Client: My target is a bacterial corrinoid adenosyltransferase: MAKVTTGTGDTGYTGLLGEQRVPKYDPRPETFGTVDEATSALGLARATTNDPRVKEVIYHVQQELYLLMGELATPPENYEAMGLRITSEHVQSLENIEEELKLEVNIPNKFIIPGDSIGGAALDLARTIIRRSERMAVKLLHDGVIQNGEVVRYLNRLSDLIFVLARYVEVKSSLAQRPQEGE

My starting minibinder is: SEEEAQRRYNEALADLIEAQRVLKDALENGGPEGSPEFVRAFDRYVAALAEVKDRMDELDEAQEASQ

Modelled complex:
């Protein structure tokens, strides 16, 4: 019998005969890593965008994503000891920023081919990564691995804000050539 | 070993929680987010978070090896 268990763990049965296998894959590191990847894409956008308002919004979001990652890294039994978690106020702040941007420029509700600027393209890339992290966070919430629905709501609203921000960057860069009428 | 990896993860987590408390205090004490106190607290928090990530990966690997 032991030869099948000679250091291979033989599919994880070593030492646990008749019992459930000991550890399950922890999905939090992969989710955390995807959010971290999104902060890097946002960093590229921030580095390649010249508008100070856009840089400020991106940096603010990056800071909140670091808070979100800390919440993902913390087991639920330690949540009460945590001083900073994602809240409905964080989500509301994203919504407020989105509305402010929409008031400052007329953001088209039409098909737009991405890639007009490096900063806008990086924002569009970051959005796709955030959408992937949201799907992962939904599964964590559904499976009870995390218990704070505001994490999912934050990622959802953030993808909307990033879309608007990408269009804002592109509109602002073309202001000298914007249509004077009828367009 | 798994016991060592678990111990290192627990230590990193405690450091993260303490860094969060320091960061929260800096935010509540009213300095602008660009203040030196906030910047130091935020940098400490980010470093602690990176440590937790590394220890989570190490623990996961140790648990797989011990199967």

Where does it sit?

Consultant: Its two helices cover a patch of target helices and loops. Helix 1 follows target A73 to L84, while helix 2 lies against target F32, Y66 and their neighbors. All structures and outcomes here are computed, not measured.

Client: Would K24->A + E33->L + Q63->M in the binder help or hurt?

Consultant: Hurt, by prediction. In helix 1, A24 keeps target L84 but loses G83. Loop residue L33 only grazes the target, and M63 in helix 2 makes no lasting contact. Binder F38 gains packing on target Q63, apparently without compensating.

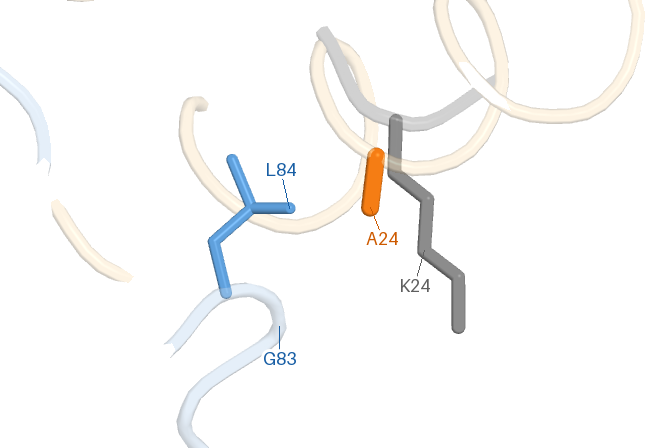
Binder K24->A near target G83 and L84, with the old side chain gray, the new orange and target residues blue. In every panel, a dashed line is a polar contact in that particular model; the text goes by what most predictions agree on, which may be fewer bonds.

Client: Does the L49->M + Q63->W + Q67->W mutant gain or lose affinity?

Consultant: It loses predicted affinity. In helix 2, M49 retains target Y66 and M69 but gives up F32. Binder W63 reaches target V22 and P23, while terminal W67 stays free. No substitution can be blamed individually.

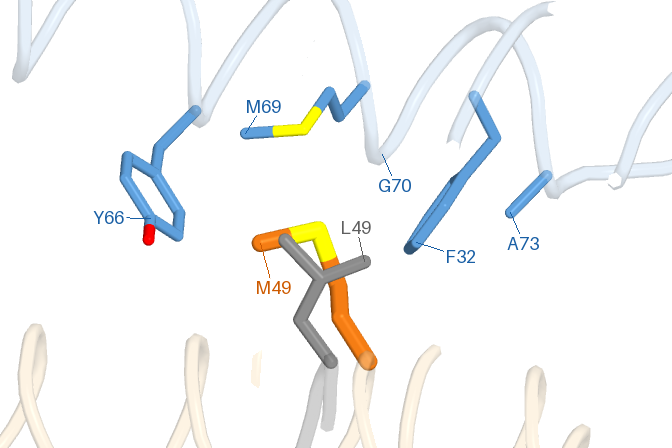
L49->M beside target F32, Y66, M69, G70 and A73.

Client: Good or bad for binding: K53->M?

Consultant: Neither, as modelled, so the start remains the current lead. This helix 2 position keeps target F32 and adds D36, but binder L49 trades target F32 for G70. The changes may cancel.

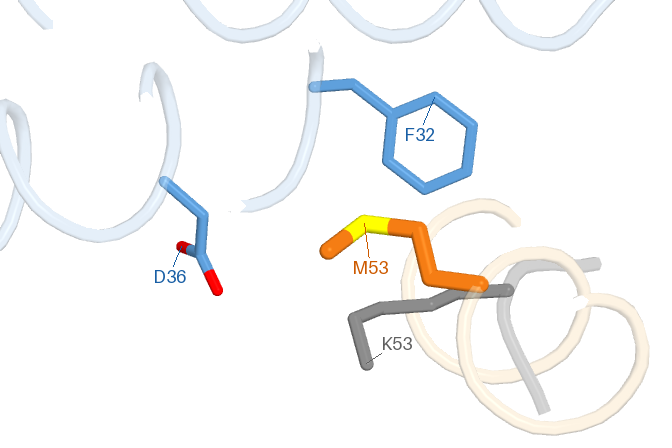
K53->M beside target F32 and D36.

Client: Should I expect L16->H + I17->T to leave binding intact, or change it?

Consultant: Expect a change for the worse. In helix 1, H16 settles against target G70, and binder Q20 gains a hydrogen bond to the target's G83 backbone. However, the smaller, polar T17 loses isoleucine's packing on target N78 and A81, which may outweigh those gains.

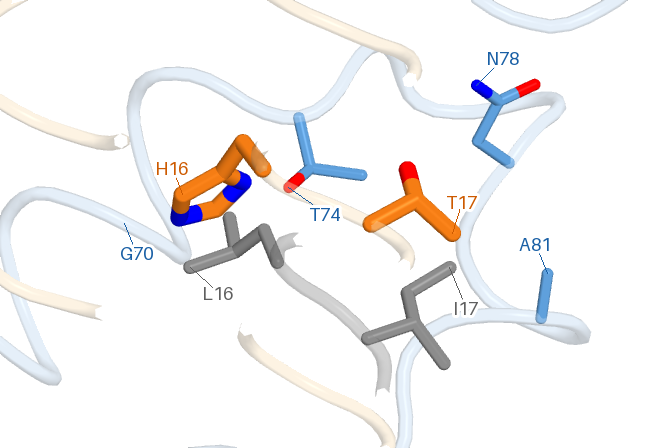
L16->H + I17->T beside target G70, T74, N78 and A81.

Client: Does the K24->R + Q63->R mutant outperform the current lead?

Consultant: No, it is predicted to underperform. Binder R24 hydrogen-bonds to the target's A81 backbone but leaves L84, while binder R63 merely brushes target Y25 and D26. The new bond may be a poor exchange for nonpolar packing.

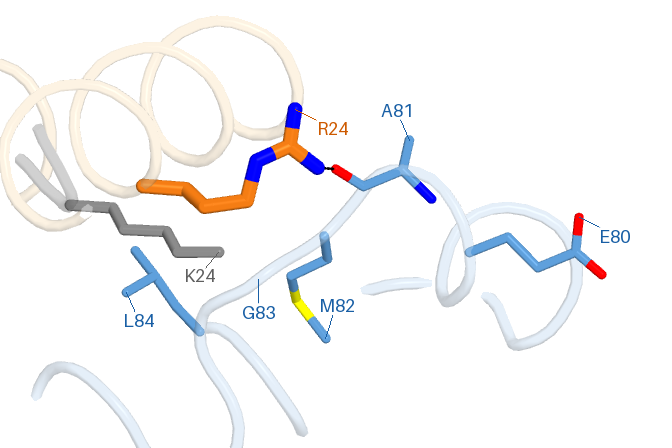
K24->R beside target E80, A81, M82, G83 and L84.

Client: Is binding preserved, improved or reduced following Y45->L + K53->W?

Consultant: Reduced, in the model, and the pose shifts. In helix 2, L45 keeps target L67 but loses both the packing on Y66 and the hydrogen bond to its backbone, which leucine's side chain cannot make. Bulky W53 meets target F32 and G33 and may also contribute.

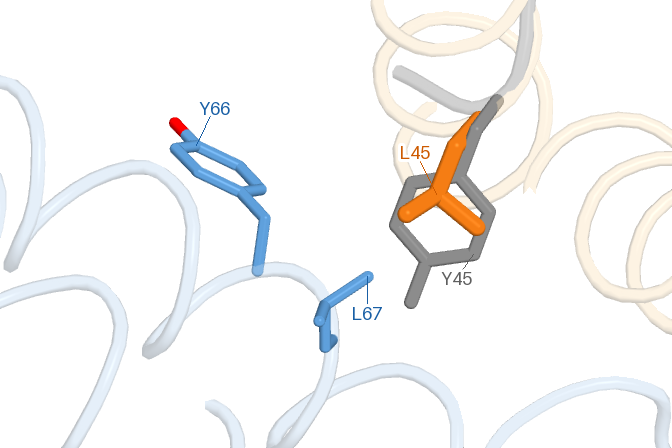
Y45->L beside target Y66 and L67, with the old binder laid onto the new pose.

Client: Would I17->E + K53->F help or hurt?

Consultant: Hurt greatly, by prediction. The binder sits differently, with F53 against target F32 and M69, and E17 detached from target N78 and A81. As with threonine, a polar residue may be unable to replace isoleucine's packing, though neither mutant isolates that.

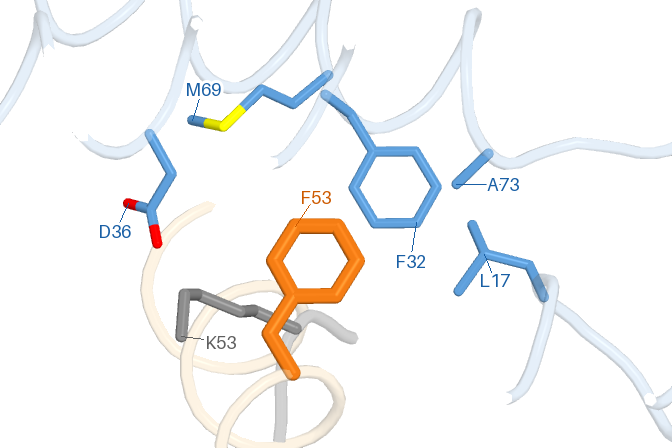
K53->F beside target L17, F32, D36, M69 and A73.

Client: Tell me whether F42->D gains or loses affinity.

Consultant: It loses computed affinity. This helix 2 phenylalanine rests on target Q63 and Y66; aspartate holds neither, and the pose shifts. That surface probably needs broad nonpolar cover, which a short, charged side chain cannot supply.

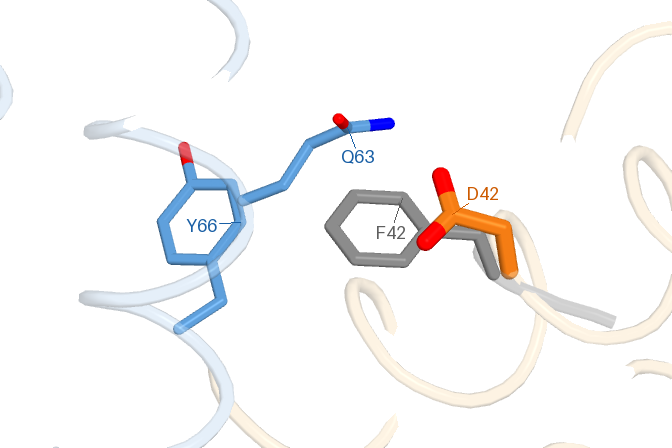
F42->D beside target Q63 and Y66.

Client: Good or bad: Y45->W + Q63->T in the binder?

Consultant: Very bad, as predicted. The binder cannot be placed reliably, so there are no new contacts to interpret. Tryptophan may fit poorly where tyrosine meets target Y66 and L67, but its effect is not isolated.

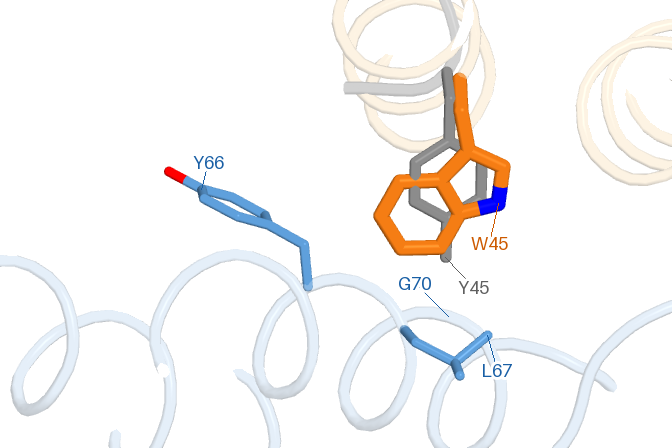
Y45->W beside target Y66, L67 and G70.

Client: Should Q20->A + R21->Q + D60->L leave binding intact, or change it?

Consultant: Expect a change for the better, making this the current lead. In helix 1, A20 keeps target M82 and adds L84, while Q21 turns a glancing contact with target A81 into a hydrogen bond to its backbone. Binder L16 and Y45 also reach target M82, perhaps because alanine makes room. L60 in helix 2 has no stable partner. Credit belongs to the set.

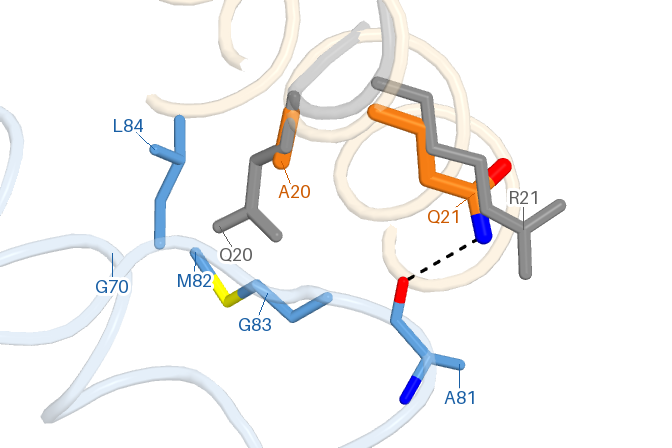
Q20->A + R21->Q beside target G70, A81, M82, G83 and L84.

Client: Does F38->V + V46->M + K53->R outperform the current lead?

Consultant: No, it underperforms in the model. Along helix 2, V38 loses a faint contact with target Q63, while M46 and R53 keep target Y66 and F32, respectively. The pose shifts, separating binder F42 from target Y66 and binder Y45 from target M82, which may explain the decline.

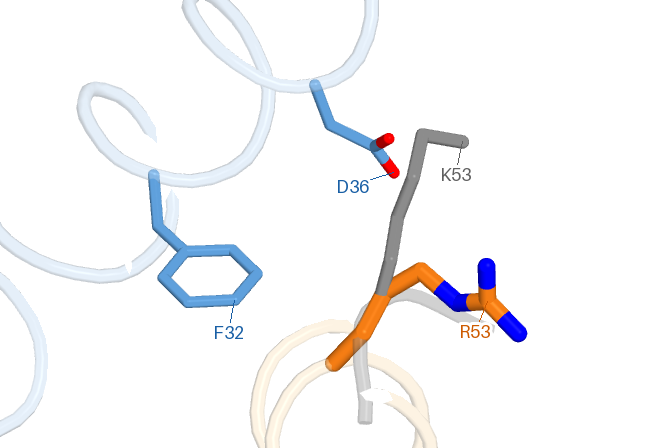
K53->R beside target F32 and D36.

Client: Is binding preserved, improved or reduced following K24->R + L49->M?

Consultant: Predicted binding is sharply reduced. Both binder positions keep their partners, although binder L16 loses target M82. The contacts do not explain so large a drop.

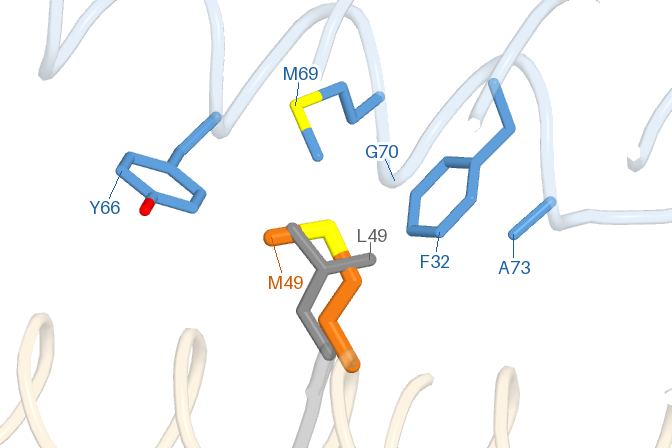
L49->M beside target F32, Y66, M69, G70 and A73.

Client: Would I17->H + F38->S + Y45->L help or hurt?

Consultant: Hurt badly, by prediction, with no trustworthy placement. The mutant removes both the isoleucine lying on target N78 and A81 and the tyrosine bonded to target Y66, plausibly loosening both binder helices at once.

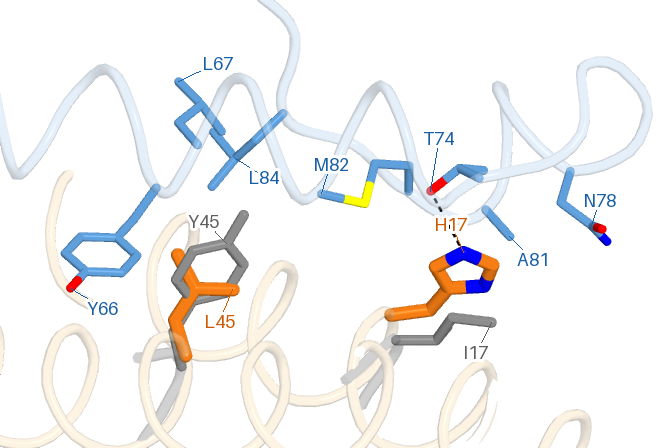
I17->H + Y45->L beside target Y66, L67, T74, N78, A81, M82 and L84.

Client: Does F38->Y + K53->M gain or lose affinity?

Consultant: It gains predicted affinity and becomes the current lead. Y38 packs against and hydrogen-bonds to target Q63, which phenylalanine only skims. M53 keeps target F32 and adds M69. Binder M56 replaces L49 against target F32, and binder L16 loses target M82. Since K53->M alone is neutral in the starting design, tyrosine's hydroxyl may matter, but the background differs.

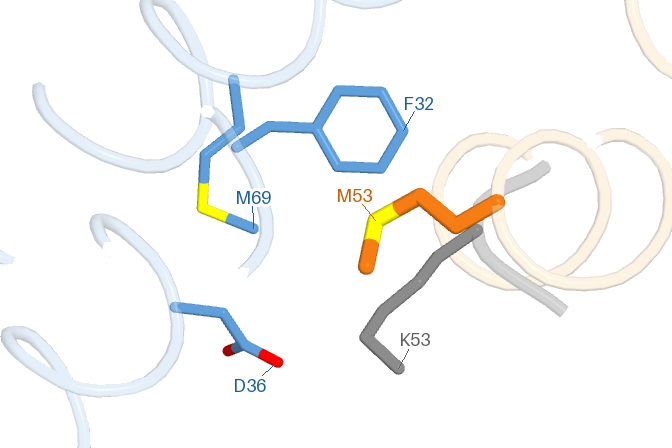
K53->M beside target F32, D36 and M69.

Client: Good or bad for binding: L16->F?

Consultant: Good, as modelled, and it is kept. Leucine only grazes target G70 and T74, whereas phenylalanine lies against G70 and M82. Its ring probably fills space over the glycine, which lacks a side chain. Nearby, binder Y45 trades target M82 for L84, which binder A20 releases.

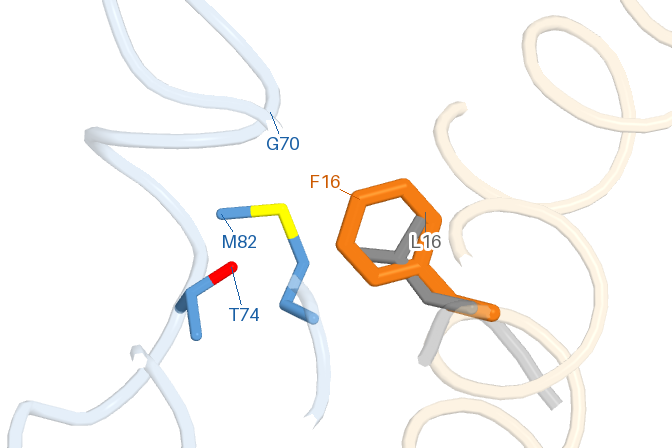
L16->F beside target G70, T74 and M82.

Client: Which design is best overall?

Consultant: The one carrying L16->F + Q20->A + R21->Q + F38->Y + K53->M + D60->L. It is predicted to bind far better than the start, with a confidently modelled interface: SEEEAQRRYNEALADFIEAAQVLKDALENGGPEGSPEYVRAFDRYVAALAEVMDRMDELLEAQEASQ

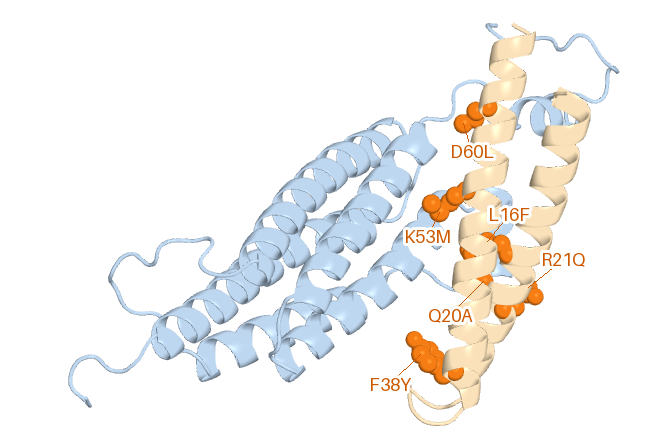
The final complex, with the target pale blue, the binder pale orange and side chains differing from the start as orange spheres.

Client: What does this target want from a binder?

Consultant: The predictions favor nonpolar packing supported by well-placed hydrogen bonds. On helix 1, that means aromatic F16 over target G70 and M82, hydrophobic I17 against target N78 and A81, and L23 and K24 along target L84. Small A20 and Q21, which bonds to the target's A81 backbone, are favored as a set with L60 in helix 2.

On helix 2, they favor tyrosines at 38 and 45, bonding to target Q63 and the Y66 backbone, with aromatic F42 against those same target residues. Aliphatic L49 covers target M69 and G70, while M53 and M56 cover target F32.

The clearest thing to avoid is aspartate at binder position 42. Mutants with polar residues at 17, replacements for Y45 or K24, or methionine at 49 also fare worse in the predictions, though always alongside other substitutions.